# Side-chain swaps in a minibinder against a putative pre-16S rRNA nuclease

The target is a putative pre-16S rRNA nuclease from Colwellia psychrerythraea, or possibly one domain of it. The site is largely helical, with strand and loop residues alongside, and mixes hydrophobic and charged side chains.

Target sequence: MSTKTKSPIGQRTVIGFDFGKKYIGVAVGQEMTGSATPLGSVKATDGIPHWDNLAKYLKEWQPDFIVVGLPLNMDGSEQQLTLDAKKFGNRIHGRFGIQVEFQDERLTTADAKEQLFARGGFKNLKKDNIDAESARLIIESYFEQQYT

Starting minibinder, 72 residues: SPEDAIVARWQREVDERLAIARRVGDPALIELVEDFKDLFENLVKGGQSFRILRMLYELFETQFEKRYRAAQ

Predicted structure:
Amino acid sequence: MSTKTKSPIGQRTVIGFDFGKKYIGVAVGQEMTGSATPLGSVKATDGIPHWDNLAKYLKEWQPDFIVVGLPLNMDGSEQQLTLDAKKFGNRIHGRFGIQVEFQDERLTTADAKEQLFARGGFKNLKKDNIDAESARLIIESYFEQQYT
Amino acid sequence: SPEDAIVARWQREVDERLAIARRVGDPALIELVEDFKDLFENLVKGGQSFRILRMLYELFETQFEKRYRAAQ
Repeated sequence: MSTKTKSPIGQRTVIGFDFGKKYIGVAVGQEMTGSATPLGSVKATDGIPHWDNLAKYLKEWQPDFIVVGLPLNMDGSEQQLTLDAKKFGNRIHGRFGIQVEFQDERLTTADAKEQLFARGGFKNLKKDNIDAESARLIIESYFEQQYT
Repeated sequence: SPEDAIVARWQREVDERLAIARRVGDPALIELVEDFKDLFENLVKGGQSFRILRMLYELFETQFEKRYRAAQ
């Protein structure tokens, strides 16, 4: 990932991560449409991702930047998972040279969460897809905050 | 842990809402709670993170309230 060529603002591709110590959700988003698609998850060992699997997403999609969900407490204070998510983002930046931004996960709107329900209710949600769907919400919340 | 106690409380609250839904007798409300209960219990058993469980429980509360009011 040595190339740093970027699309113009409004036309960028982003990969979003829903950080977890055991699994990390992955989604891809496009600024042009303001939408995101769930991709899958990457296994992690105590917050350290299996880097080869994560790198495959970056190679395939060549994102212009990364968004990592920031899991703050509701009162805005940090918890250990918050610190681990920041470390994860810093490791991506250090390893791949891609700009990383953090998205406050408290800013996901009720409307965005209701989209999970609208796509077939709770029947449509499973262990296999919930981490990736959460990453999609992180990206769409980021787009709403930045561009709406 | 404190989070485990909270999740256990949410599971009891889901069961309470199932009883309410059955007393109301609205099939869509019953289906909503049964579908959520099945999802939530599978995720808890599978070790899903507290943050996602909280997000889903909050979504469930919103959808239950909307459907419950519609059934009154």

All structures and binding outcomes here are computed, and none has been measured. Each mutant is built on and compared with the best design so far, called the current lead.

## L32N

Binder L32, in helix 2, rests against target F117 and F122. Is binding diminished in the L32N mutant?

Prediction: Yes, diminished. Asparagine reaches only F122, and its polar amide probably suits these rings poorly.

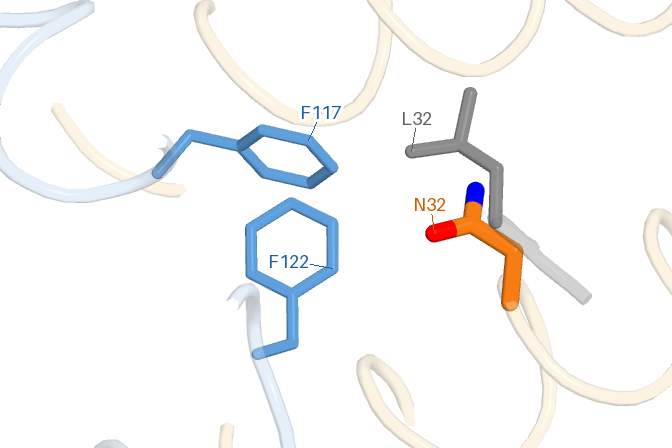
L32N beside target F117 and F122, with the old side chain gray, the new one orange and target residues blue. Each close-up shows one of several predicted models, with close polar atoms joined by dashes; the text goes by what most predictions agree on, which may be fewer bonds.

## L32Y

Does L32Y, replacing the same leucine against target F117 and F122, tend to improve or spoil binding?

Prediction: It tends to spoil it. Tyrosine also keeps only F122, and helix 3 loses contact with target M74 and L137. Leucine's shape seems to matter.

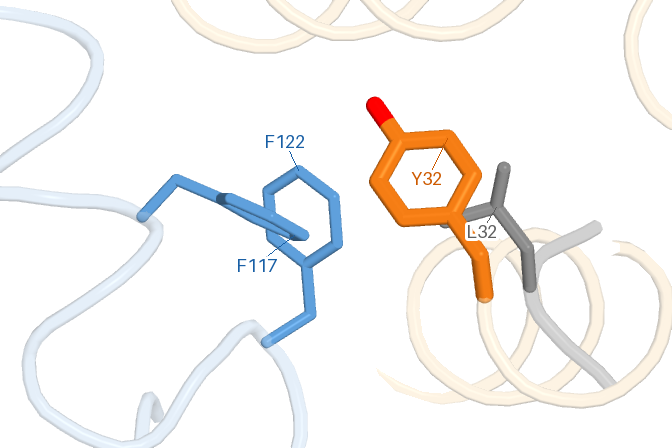
L32Y with target F117 and F122.

## F36M/L59I

Binder F36 touches target F122, while L59, in helix 3, meets target K113, E114, F117 and F122. Would F36M/L59I be preferred over the current lead?

Prediction: No, the lead binds better. M36 retains F122, but I59 loses E114. Either swap could be loosening the fit.

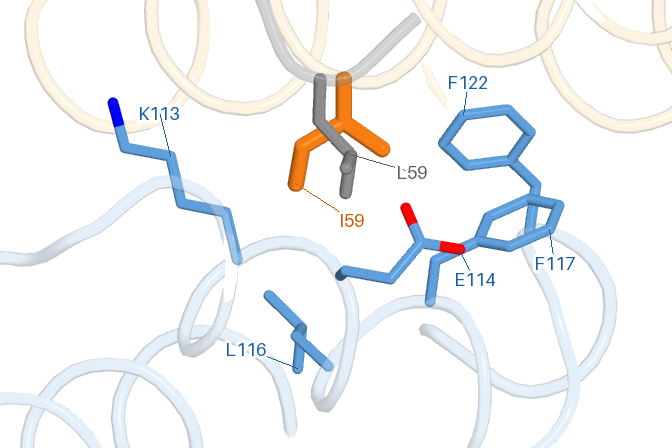
L59I with target K113, E114, F117 and F122.

## D35V/L56M

Binder D35 lies against target K123, and L56 against target I130. Does D35V/L56M diminish binding?

Prediction: Yes, it does. Yet both positions keep their partners and add target F122, and M56 also reaches target L125. The contacts leave the decline unexplained.

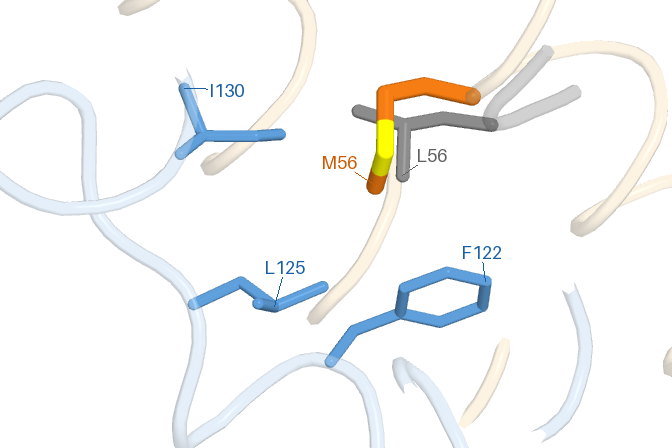
L56M with target F122, L125 and I130.

## D35G/R54V

Binder D35 adjoins target K123, and R54 leans on target M74. Is D35G/R54V likely to help or harm binding?

Prediction: It is likely to harm it. G35 only grazes target F122, and V54 has no lasting partner. Lost reach, or glycine destabilizing helix 2, may be responsible.

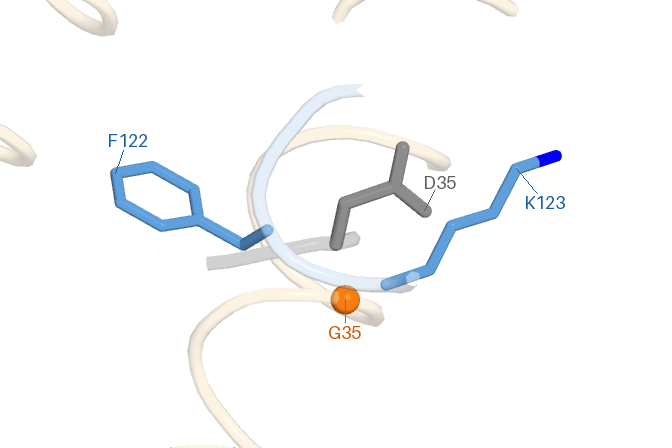
D35G with target F122 and K123.

## F36W/I52L

Binder F36 contacts target F122, and I52, in helix 3, contacts target S134. Would F36W/I52L engage the target better?

Prediction: No, the current lead binds better. W36 stays on F122, while L52 shifts to target I130. Tryptophan's bulk or that shift could be the cost.

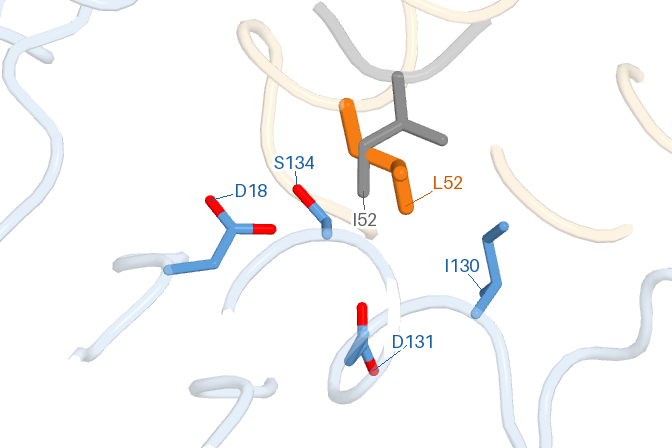
I52L with target D18, I130, D131 and S134.

## Q48R/R67Y

Binder Q48, in a loop, brushes target I130 and D131, while R67, in helix 3, has no consistent partner. Is binding diminished in Q48R/R67Y?

Prediction: No, it is enhanced, and this mutant becomes the current lead. R48 lies against target Y23 and forms a salt bridge with D131, while Y67 meets target F117. Binder D38 also gains a salt bridge to target K126. Charge pairing and aromatic contact may both contribute.

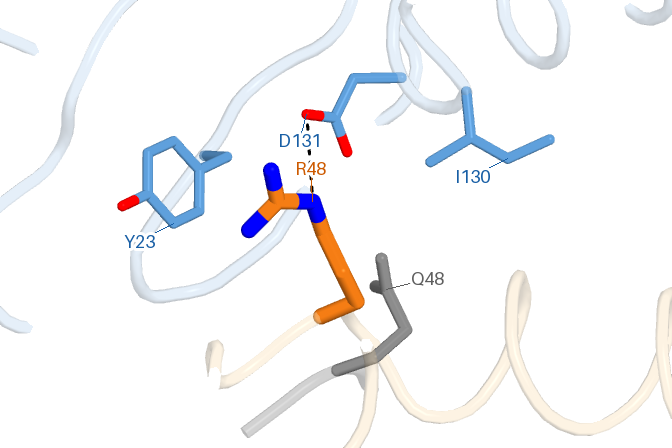
Q48R with target Y23, I130 and D131.

## D4E

Binder D4, in helix 1, makes no sustained target contact. Does D4E improve or spoil binding?

Prediction: It seems to do neither, so the lead stands. Glutamate keeps the charge and likewise finds no partner.

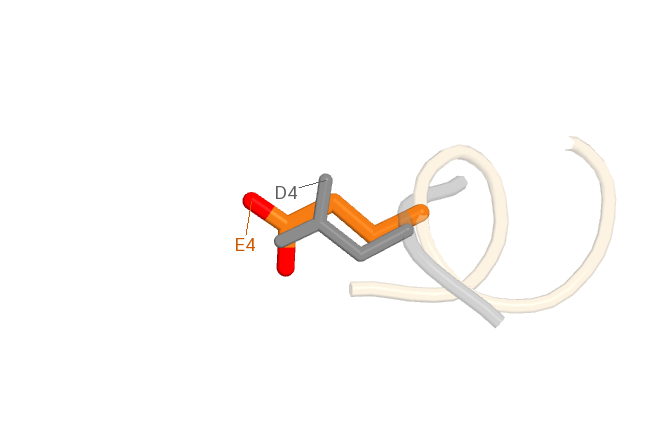
D4E, with no target residue close enough to draw.

## L43Y/R54S

Binder L43 touches target I130, and R54 now hydrogen-bonds to the backbone of target L72. Would L43Y/R54S be preferred?

Prediction: No, the current lead binds far better. Y43 adds hydrogen bonds to the target backbone at D128 and I130, but S54 loses contact. Both mutants that shorten R54 fare worse, suggesting its reach matters, though neither isolates it.

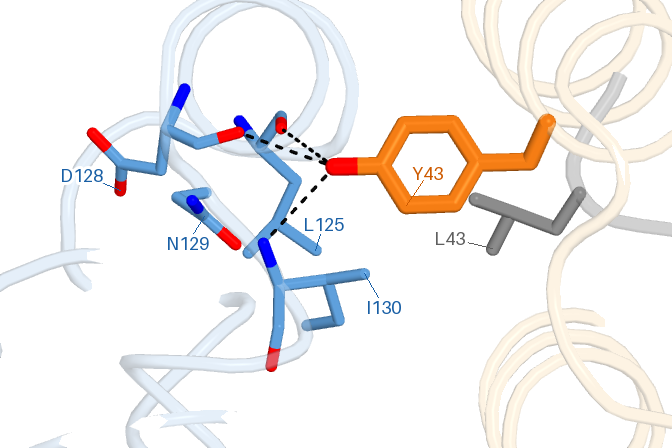
L43Y with target L125, D128, N129 and I130.

## R48F

Binder R48 touches target Y23 and pairs with target D131. Does R48F diminish binding?

Prediction: Yes, binding is diminished. Phenylalanine contacts target K127, I130 and D131 but cannot form a salt bridge, and binder D38 loses its bridge to target K126. Positive charge appears valuable here.

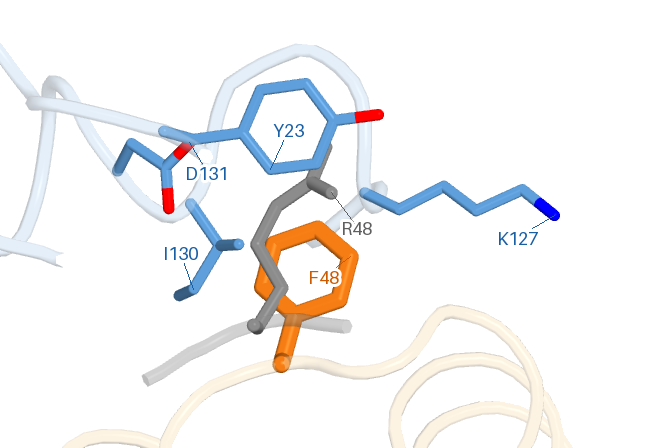
R48F with target Y23, K127, I130 and D131.

## R51S

Binder R51, in helix 3, forms salt bridges with target D18 and E105, hydrogen-bonds to target S134 and touches target I138. Does R51S tend to improve or spoil binding?

Prediction: It tends to improve it, and the swap is carried forward. Serine makes just a hydrogen bond to E105, so the contacts do not explain the gain. Perhaps arginine is crowded here or costly to strip of water.

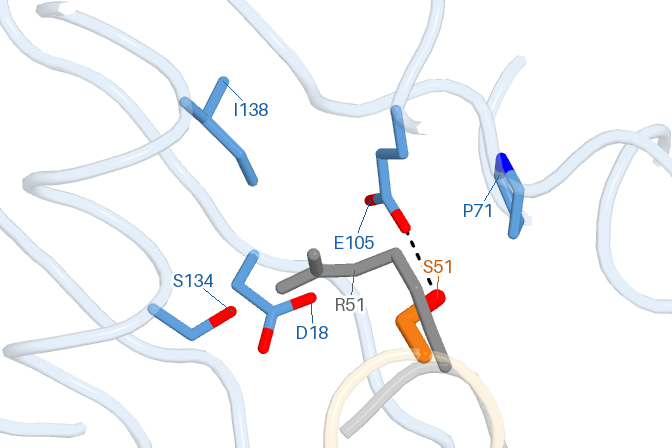
R51S with target D18, E105, S134 and I138.

## E3D/L59Y

Binder E3, in helix 1, skims target Q79, while L59 sits among target K113, E114, F117 and F122. Would E3D/L59Y be favored over the current lead?

Prediction: No, the lead binds far better. The mutant cannot be placed reliably on the target. Crowding by tyrosine is plausible, though E3D may contribute.

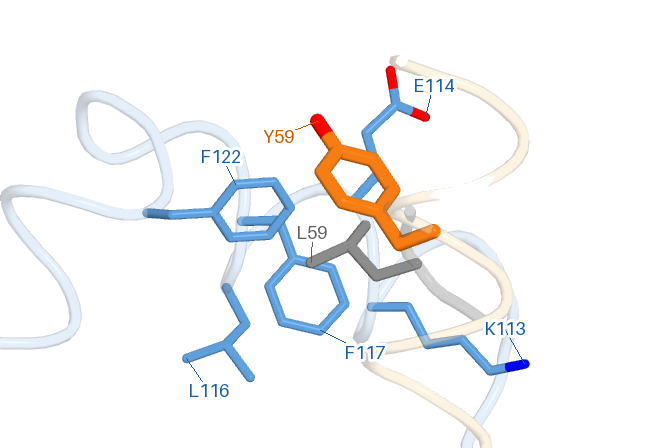
L59Y with target K113, E114, F117 and F122.

## M55F

Binder M55, in helix 3, nestles against target K113 and L116. Is binding diminished in M55F?

Prediction: Yes, greatly. Phenylalanine keeps these partners and adds target L137, but a rigid ring may fit less well than flexible methionine.

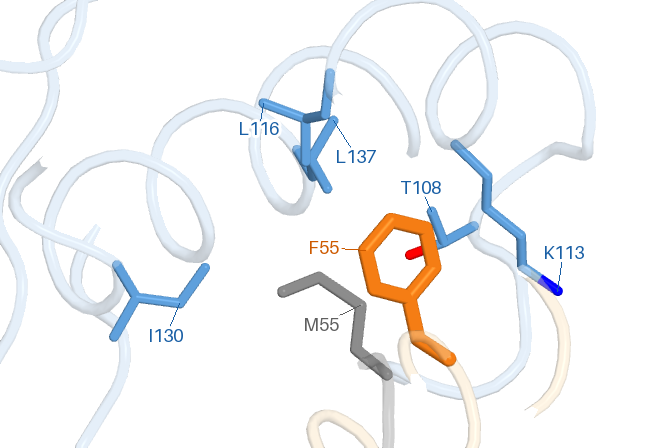
M55F with target K113, L116 and L137.

## F36L/M55L

Binder F36 meets target F122, and M55 meets target K113 and L116. Does F36L/M55L help or harm binding?

Prediction: It tends to harm it. L36 keeps F122, L55 trades L116 for target L137, and binder L56 loses target I130. Position 55 may need an unbranched chain, although F36L could share responsibility.

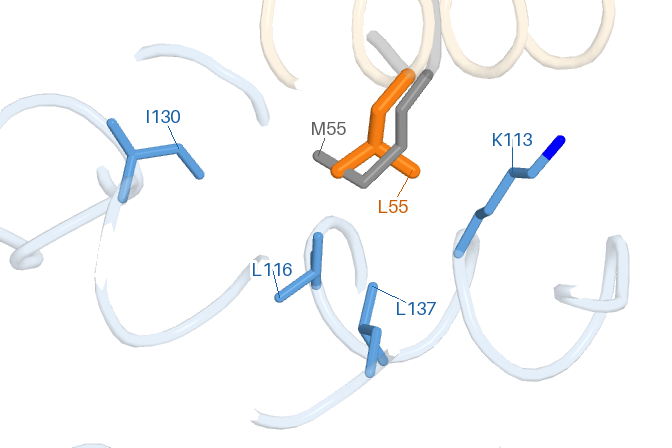
M55L with target K113, L116, I130 and L137.

## D35Y/D38E

In helix 2, binder D35 touches target K123, and D38 pairs with target K126. Would D35Y/D38E be preferred?

Prediction: No, the current lead binds far better. Y35 adds target F122 and a hydrogen bond to the target L125 backbone, but E38 loses the salt bridge. Binder L32 and Y67 leave target F117, and L39 leaves F122, suggesting a disturbed hydrophobic patch.

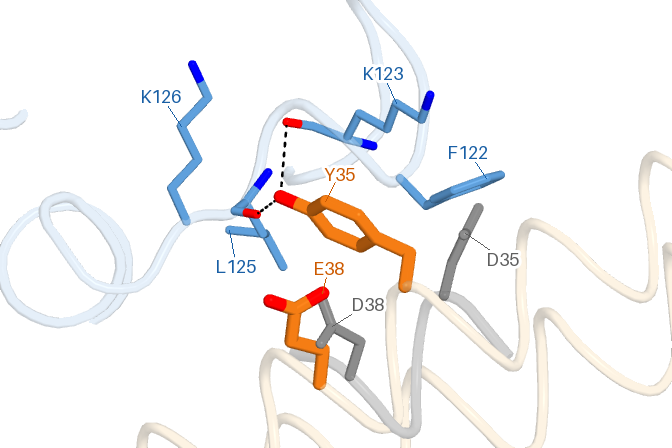
D35Y/D38E with target F122, K123, L125 and K126.

## L56I/L59F

Binder L56 rests on target I130, and L59 on target K113, E114, F117 and F122. Does L56I/L59F diminish binding?

Prediction: Yes, sharply. No dependable bound arrangement emerges. As with L59Y, a ring may overfill this spot, but neither swap is tested alone.

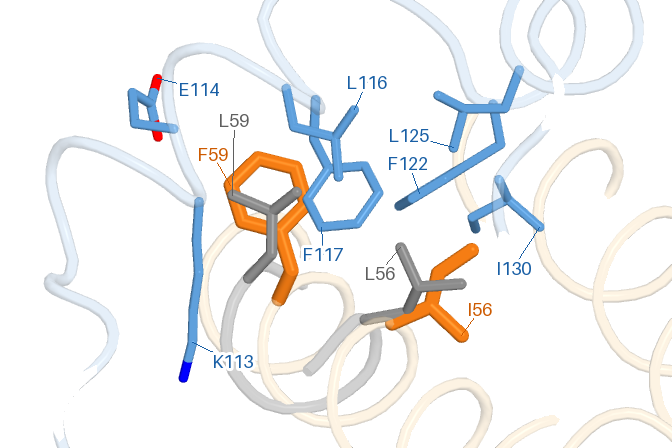
L56I/L59F with target K113, F117, F122 and I130.

## I52S

Binder I52 now touches target I130, D131 and S134. Does I52S tend to improve or spoil binding?

Prediction: It tends to improve it, making this the current lead. Serine hydrogen-bonds to target D18 and D131, while binder E3, L43 and M55 gain target L81, I130 and L137, respectively. A small hydroxyl probably suits these acids better than isoleucine or leucine does.

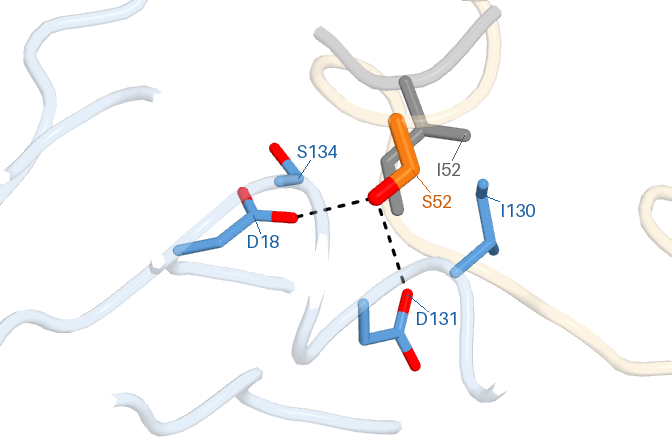
I52S with target D18, I130, D131 and S134.

## What this target wants

The best design carries Q48R/R51S/I52S/R67Y. It has a confidently modelled interface and is predicted to bind far better than the start.

Final sequence: SPEDAIVARWQREVDERLAIARRVGDPALIELVEDFKDLFENLVKGGRSFSSLRMLYELFETQFEKYYRAAQ

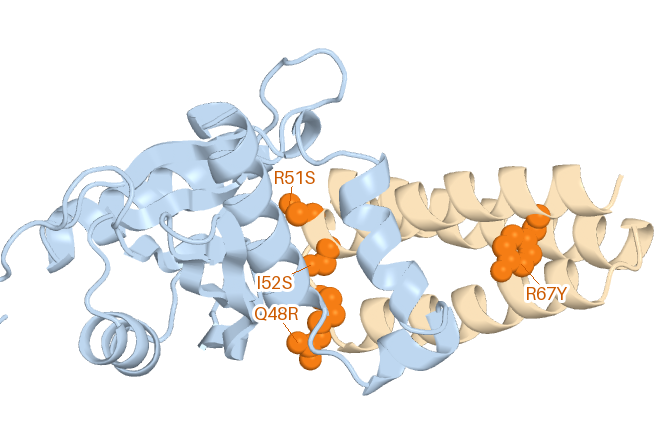
The final complex, with the target pale blue, the binder pale orange and side chains that differ from the start as orange spheres.

The predictions favor hydrophobic cover for target F117 and F122, supplied by binder L32, F36, L39, L59, F60 and Y67. Beside these, flexible binder M55 fits against target K113 and L116, and L43 and L56 cover target I130.

Near target D18, E105 and D131, they favor small hydrogen-bonding side chains at binder 51 and 52, with arginine reaching in from 48. Binder D38, E58 and K66 pair with target K126, K113 and E114, respectively, and R54 reaches the target L72 backbone, though none of these is tested alone.

The predictions disfavor asparagine or tyrosine at binder 32 and phenylalanine at 48 or 55. On evidence from paired swaps only, they also discourage rings at 59, shortening R54, and replacing D35 or F36. Added contacts alone do not ensure better predicted binding.